A cysteine in a helix, close to the open edge of a β-strand, marks this site on the target, a phage terminase large subunit from Hyphomicrobiales. The sequence shown may be a single domain of that protein.

Target sequence: MRCRAWDFAATQPKPGKQPDWTVGLRMAKVGGIFYVEDVRRDRWSPGDVEKNLKNTASQDGLDVRIRMPEDPGAAGKSDTATKIKLLAGYDVQAIRPTGEKTVRAKPASAQAEAGNVKLVRGPWNETFLDEICAFPNAQHDDQVDAFADALNELALGSTFIL

Starting design, an 83-residue minibinder: SEAEARYIEVAAEVREADEDGNQKKPPLFILVDGDEAWIIVIRARDVPAAQRTLARLLDERGFDAEFKPNPALGSLKVRIRRR

This is the structural model for those sequences.
Amino acid sequence: MRCRAWDFAATQPKPGKQPDWTVGLRMAKVGGIFYVEDVRRDRWSPGDVEKNLKNTASQDGLDVRIRMPEDPGAAGKSDTATKIKLLAGYDVQAIRPTGEKTVRAKPASAQAEAGNVKLVRGPWNETFLDEICAFPNAQHDDQVDAFADALNELALGSTFIL
Amino acid sequence: SEAEARYIEVAAEVREADEDGNQKKPPLFILVDGDEAWIIVIRARDVPAAQRTLARLLDERGFDAEFKPNPALGSLKVRIRRR
Repeated sequence: MRCRAWDFAATQPKPGKQPDWTVGLRMAKVGGIFYVEDVRRDRWSPGDVEKNLKNTASQDGLDVRIRMPEDPGAAGKSDTATKIKLLAGYDVQAIRPTGEKTVRAKPASAQAEAGNVKLVRGPWNETFLDEICAFPNAQHDDQVDAFADALNELALGSTFIL
Repeated sequence: SEAEARYIEVAAEVREADEDGNQKKPPLFILVDGDEAWIIVIRARDVPAAQRTLARLLDERGFDAEFKPNPALGSLKVRIRRR
């Protein structure tokens, strides 16, 4: 089973600040091992986010689930609805984050402690691991959020119900 | 694989090597496809001591190691590669 979990930057950067990162993390679960296969991370404009969302979905293929957070409020729901419409034909769902970020990251932390997390070699590896090492006190936690969301999706999705 | 078996074996020894409860949480162990792994100590009271312990263990087991300590956060990231 494979999924890509997204963590999107806010639509408008503050004046004089760089925009936050958008992250798309692809994970596979095979025999109780979680493989982080690819991390896409950039400071895209809102239009570029939509383009890369669609291009990434096409490159990943139809068998990769797509998960994204839904922020509360009308603006967050509208943004999410637009992205879901863009991805017609893919297995796309919005996930509403609940609880504290450290609690949501506990399943991923437990699997990494157990040695059940592997990375596919790529240029993104060290930046990803730097954020993991600094969590929860890092300057950015966008990759940790995406990692936790992907693992939670695949850990729950290991049960097939037909 | 045979290569991954060596990394998994040393991971178990690293988990057991915590002296005097220095690490408040178990370290993370993350394999990279191919020929390296990362050990991530999240919370240690004495990062230099954790580094010395891991350096001795890893050297004795035939691993090269690159250490990236952050004593202010109580963390230590170690990239290891089998010799």

All structures and binding outcomes here are computational predictions, not assay results.

At the start, the binder's first strand pairs with the target through backbone hydrogen bonds, from Phe29 to target Ala112 and from Leu31 and Asp33 to the target strand spanning Val117 to Leu119. Its second strand covers the helix bearing target Glu126, Leu129 and Cys133. Each variant is made from and compared with the reference, the best design so far.

Is Trp38Tyr, in the binder's second strand, bad news for binding?

Result: No, good news: predicted binding rises, and this variant becomes the reference. Tryptophan lies against target Glu126 and Leu129, while tyrosine keeps only the packing against Leu129. Elsewhere, binder Ser75 settles against target Cys133. The smaller ring may cover the leucine well enough while letting the sheet sit closer to the helix.

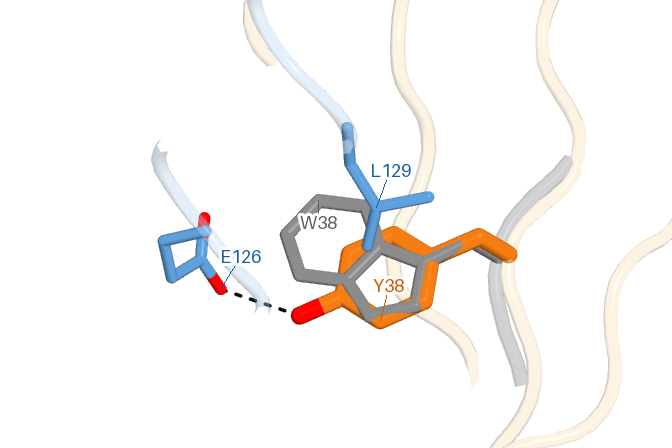
Close-up of Trp38Tyr, with the old side chain in gray, the new one in orange, and target Glu126 and Leu129 in blue. Throughout, dashed lines are the polar contacts of just the one model drawn; the text follows the consensus of the predictions, so the two can differ.

Is Pro26Leu, in the loop before the binder's first strand, a neutral change as far as binding goes?

Result: No, it is predicted to be highly detrimental. Proline rests against target Glu113, whereas the leucine variant cannot be placed on the target with confidence. Proline restricts the backbone, so it may hold this loop in a shape suited to strand pairing.

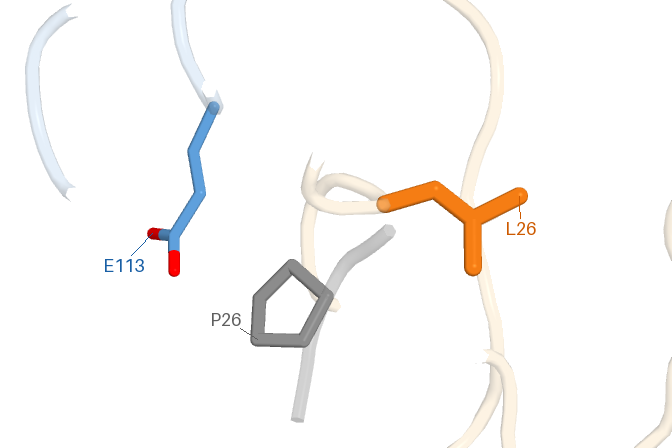
Close-up of Pro26Leu with target Glu113.

How would Tyr38Arg change the binder's engagement with the target?

Result: It greatly weakens predicted engagement, so tyrosine stays. The ring covers target Leu129, and with arginine no reliable complex emerges. Since both tryptophan and tyrosine support an interface, this hydrophobic spot probably suits an aromatic face better than a flexible, charged chain.

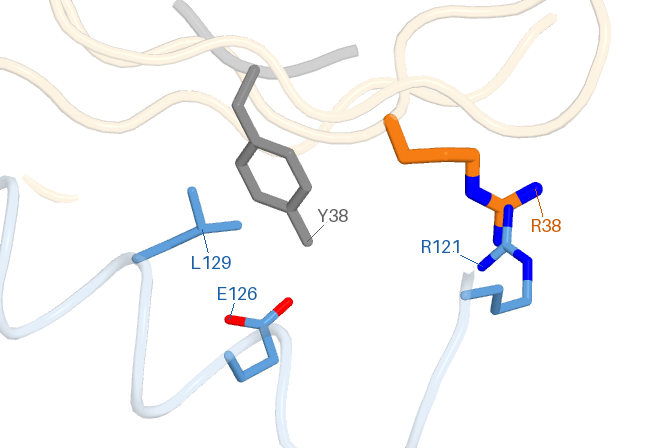
Close-up of Tyr38Arg, with the variant laid onto the earlier design's pose, showing target Arg121, Glu126 and Leu129.

Could you say whether Phe29Leu, in the binder's first strand, is a favourable change for binding?

Result: Yes, the prediction is favourable, and Leu29 joins the reference. The backbone hydrogen bond to target Ala112 survives, and leucine adds packing against target Gly115. Binder Lys77 also gains contact with target Cys133. Glycine has no side chain, and leucine may fit the surface it leaves exposed more easily than a rigid ring does.

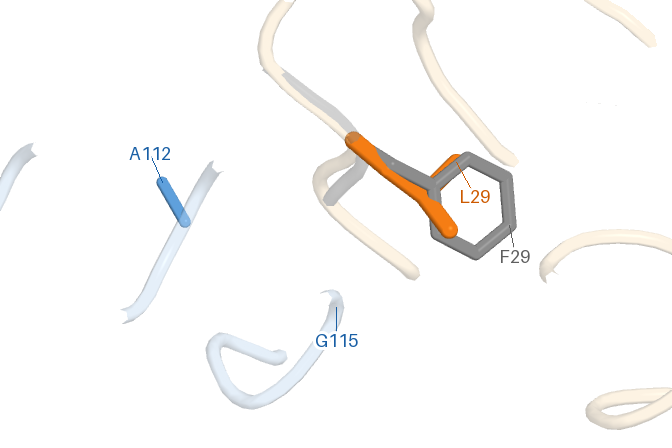
Close-up of Phe29Leu with target Ala112 and Gly115.

How do Arg15Pro, in the binder's first helix, and Arg43Leu, in a loop, together change affinity for the target?

Result: They lower predicted affinity sharply, and neither is kept. Leu43 reaches target Cys133, where arginine has no lasting contact. However, Pro15 loses the faint contact that Arg15 makes with target Glu113, and binder Leu28 also loses its packing against that glutamate. Proline may disturb the helix, but the pair does not show which substitution is responsible.

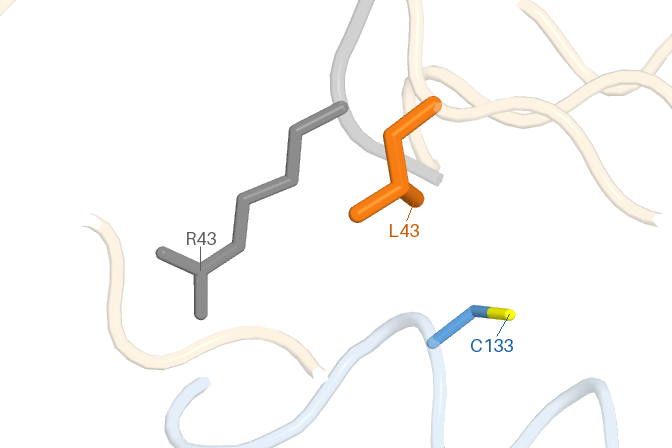
Close-up of Arg43Leu, with the old binder laid onto the new pose, showing target Cys133.

Is Glu4Trp, in the binder's first helix, bad news for binding?

Result: Yes, predicted binding suffers, and the reference keeps Glu4. Glutamate forms a salt bridge with target Lys118. Tryptophan instead leans against that lysine and target Ile33. The added nonpolar contact apparently does not repay the loss of the charge pair.

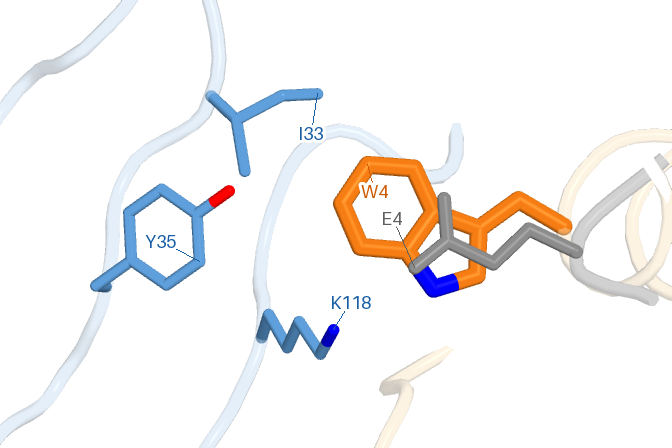
Close-up of Glu4Trp with target Ile33, Tyr35 and Lys118.

Is Leu28Glu, in the binder's first strand, a neutral change for binding?

Result: No, the computed effect is strongly detrimental. Leucine sits against target Ala112 and Glu113, while the glutamate variant has no dependable placement. A likely reason is that the substitution removes hydrophobic packing and puts a negative charge beside another.

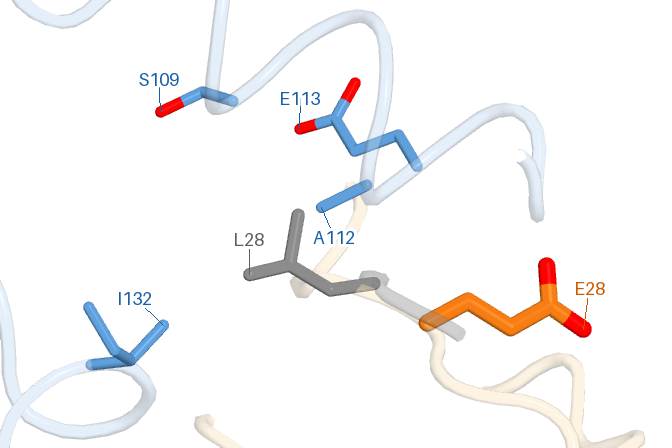
Close-up of Leu28Glu with target Ser109, Ala112, Glu113 and Ile132.

How would Pro26Leu change engagement now that the reference carries Leu29?

Result: It greatly weakens modelled engagement, and proline stays. Leu26 makes no stable contact to replace proline's with target Glu113, and the binder shifts. Binder Ile30 takes over the backbone hydrogen bond to target Ala112 from Leu29. Leu29 leaves target Gly115 to lie against Ser109 and Ala112, and binder Leu28 loses Ala112. This suggests that changing the loop lets the strand slip out of register.

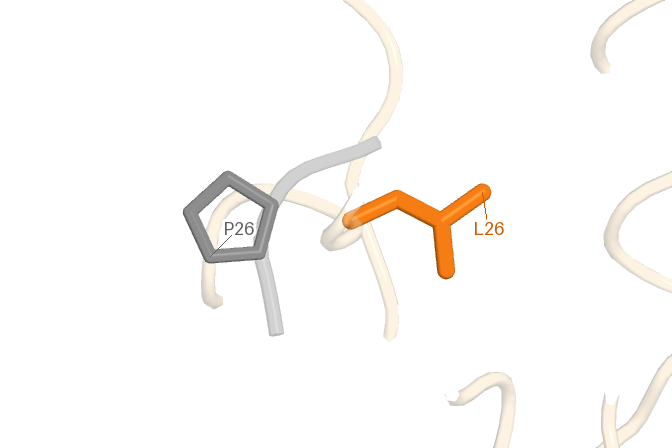
Close-up of Pro26Leu, with the old binder laid onto the new pose.

Would you call Arg15Glu, in the binder's first helix, a favourable change for binding?

Result: No, it is predicted to be very unfavourable and is dropped. Arginine only grazes target Glu113, yet the variant yields no trustworthy complex. So slight a contact hardly explains so large a loss, though reversing the charge could turn attraction to Glu113 into repulsion.

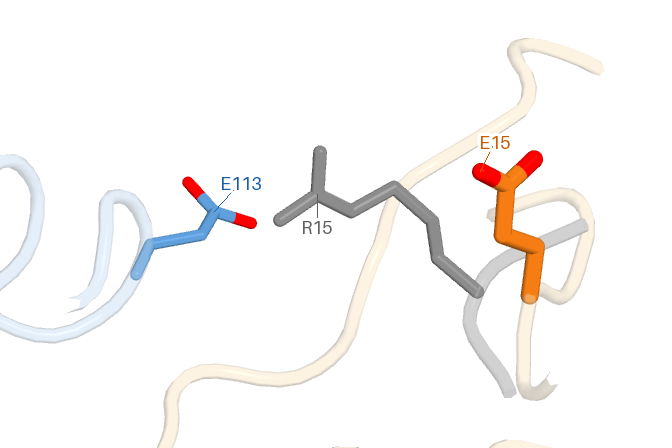
Close-up of Arg15Glu with target Glu113.

How does Leu29Trp change affinity for the target?

Result: It is expected to lower affinity greatly, so Leu29 remains. Leucine fits against target Gly115 while its backbone bonds to target Ala112. With tryptophan, the binder's position becomes uncertain. Leucine also outperforms phenylalanine here, which suggests that bulky rings interfere with the close approach needed for backbone pairing.

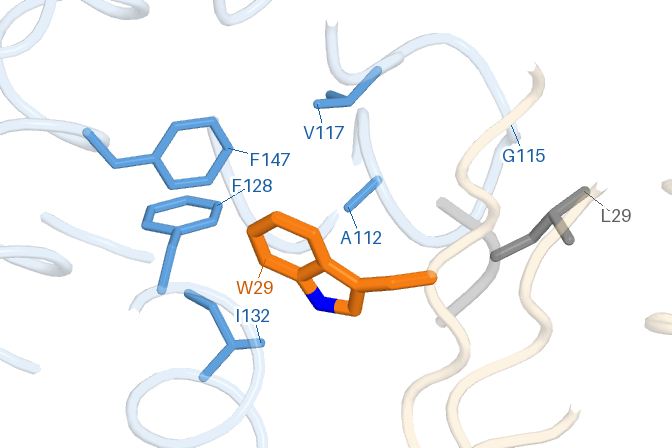
Close-up of Leu29Trp with target Ala112, Gly115, Val117, Phe128, Ile132 and Phe147.

Are Ile42Lys and Lys68Tyr, made together in the binder's second and third strands, bad news for binding?

Result: No, good news: computed binding rises, and both enter the reference. Ile42 merely brushes target Phe135, whereas Lys42 hydrogen-bonds to the backbone of target Ile132 and Phe135. Lys68 has a salt bridge with target Asp130 in the outgoing reference, and Tyr68 finds no steady partner. Also lost are a hydrogen bond from binder Tyr38 and a salt bridge from binder Lys77, both to target Glu126, along with Lys77's packing against target Cys133. Lysine's amino group suits the free carbonyls at the end of a helix and may outweigh these losses, but neither substitution is tested alone.

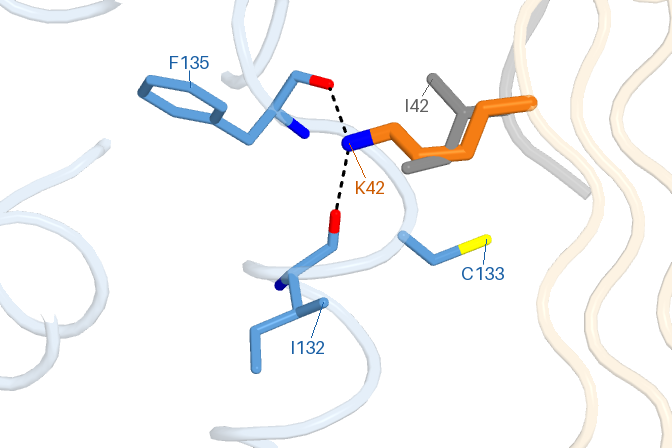
Close-up of Ile42Lys with target Ile132, Cys133 and Phe135.

Is Pro26Leu a neutral change with Lys42 and Tyr68 in place?

Result: No, it is predicted to be detrimental, though less severely than before, and it is not kept. This time leucine lies against target Glu113 just as proline does, so the contacts do not explain the loss. Proline's advantage in each background points to backbone shape as the likelier cause.

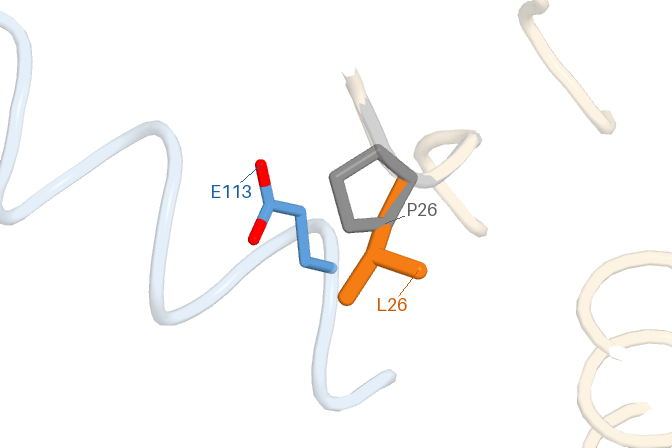
Close-up of Pro26Leu with target Glu113.

How would Pro27Leu, at the next position in that loop, change engagement with the target?

Result: It leaves predicted engagement about unchanged, and the reference stands. Proline only skims target Glu113, while leucine packs against target Ser109, Ala112 and Glu113. Binder Lys25 replaces Pro26 against Glu113. Binder Leu28 takes over Leu29's backbone bond to Ala112 and moves its packing from Ala112 to target Gly115. The gains and losses seem to cancel, so a side chain that touches more of the target need not make a better design.

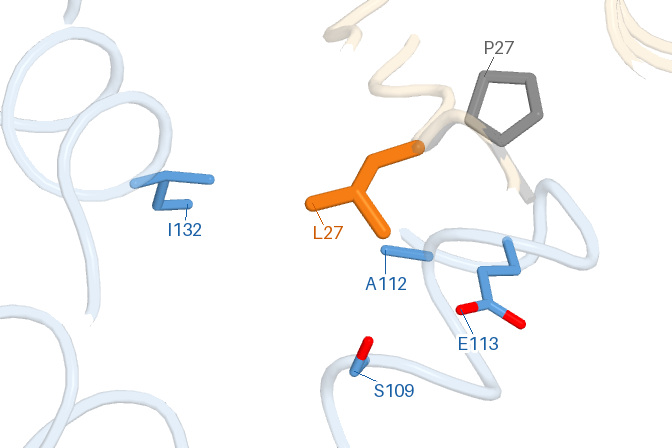
Close-up of Pro27Leu with target Ser109, Ala112, Glu113 and Ile132.

Could you say whether Pro27Asp together with Tyr38His is favourable for binding?

Result: No, the pair is computed to be very unfavourable, and both are discarded. Asp27, like proline, scarcely meets target Glu113, and His38 still covers target Leu129. Binder Pro26 loses its contact with Glu113, while Lys42 gains a hydrogen bond to the backbone of target Cys133, and Lys77 and Arg79 gain salt bridges with target Glu126. These contacts do not readily explain the drop. Aspartate may be repelled by Glu113, or histidine may be too small and polar for Leu129, but the effects cannot be separated.

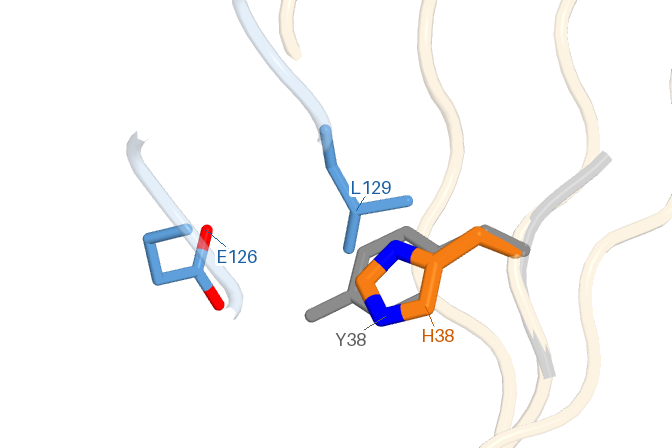
Close-up of Tyr38His with target Glu126 and Leu129.

How does Ser75Thr, in the binder's fourth strand, change affinity for the target?

Result: It raises predicted affinity and is carried forward. Serine makes only marginal contact with target Cys133, while threonine packs against it. Binder Lys42 also gains packing against that cysteine and a hydrogen bond to its backbone. Threonine's extra methyl group plausibly fills a small gap beside the sulfur, and its branched shape suits a strand.

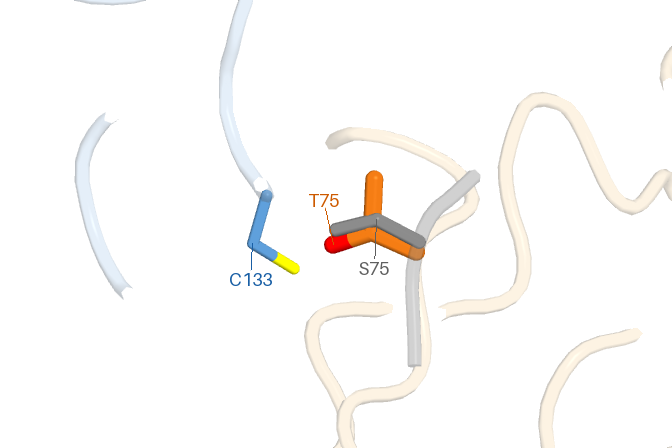
Close-up of Ser75Thr with target Cys133.

This variant is the best design overall. It carries Phe29Leu, Trp38Tyr, Ile42Lys, Lys68Tyr and Ser75Thr, has a confidently modelled interface, and is predicted to bind far better than the starting design.

Final sequence: SEAEARYIEVAAEVREADEDGNQKKPPLLILVDGDEAYIIVKRARDVPAAQRTLARLLDERGFDAEFYPNPALGTLKVRIRRR

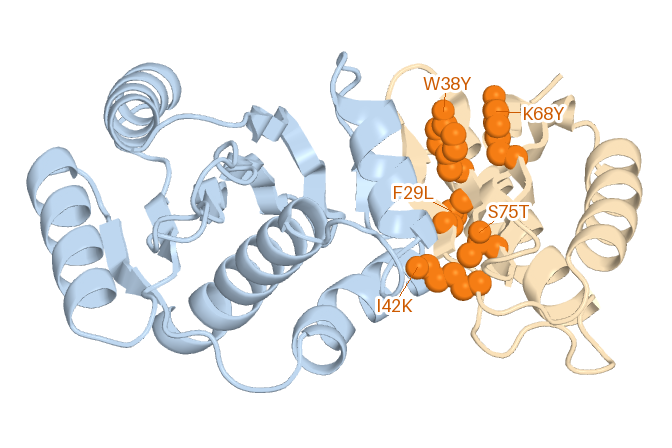
The whole final complex, with the target in pale blue, the binder in pale orange, and side chains that differ from the start as orange spheres.

For this target, the predictions favour a binder strand whose backbone, at positions 29, 31 and 33, pairs with target Ala112, Val117 and Leu119. They favour proline at binder position 26 leading into that strand, and leucines at 28 and 29 against target Ala112 and Gly115. Hydrophobic Ile30 and Val32 cover target Leu119, although neither is varied.

Over the target helix, they favour tyrosine at binder position 38 on Leu129, and threonine at 75, alongside Ile40, on Cys133. Lysine at 42, reaching the backbone at the helix end, is favoured in combination with Tyr68. Around the rim, they favour keeping binder Glu4 opposite target Lys118 and retaining Arg15. The final model also pairs binder Asp33, Glu36 and Lys77 with target Lys118, Arg121 and Asp130, respectively.

The predictions argue against leucine at binder position 26, bulky rings at 29, arginine at 38, glutamate at 15 or 28 near target Glu113, and trading the salt bridge at position 4 for tryptophan's packing.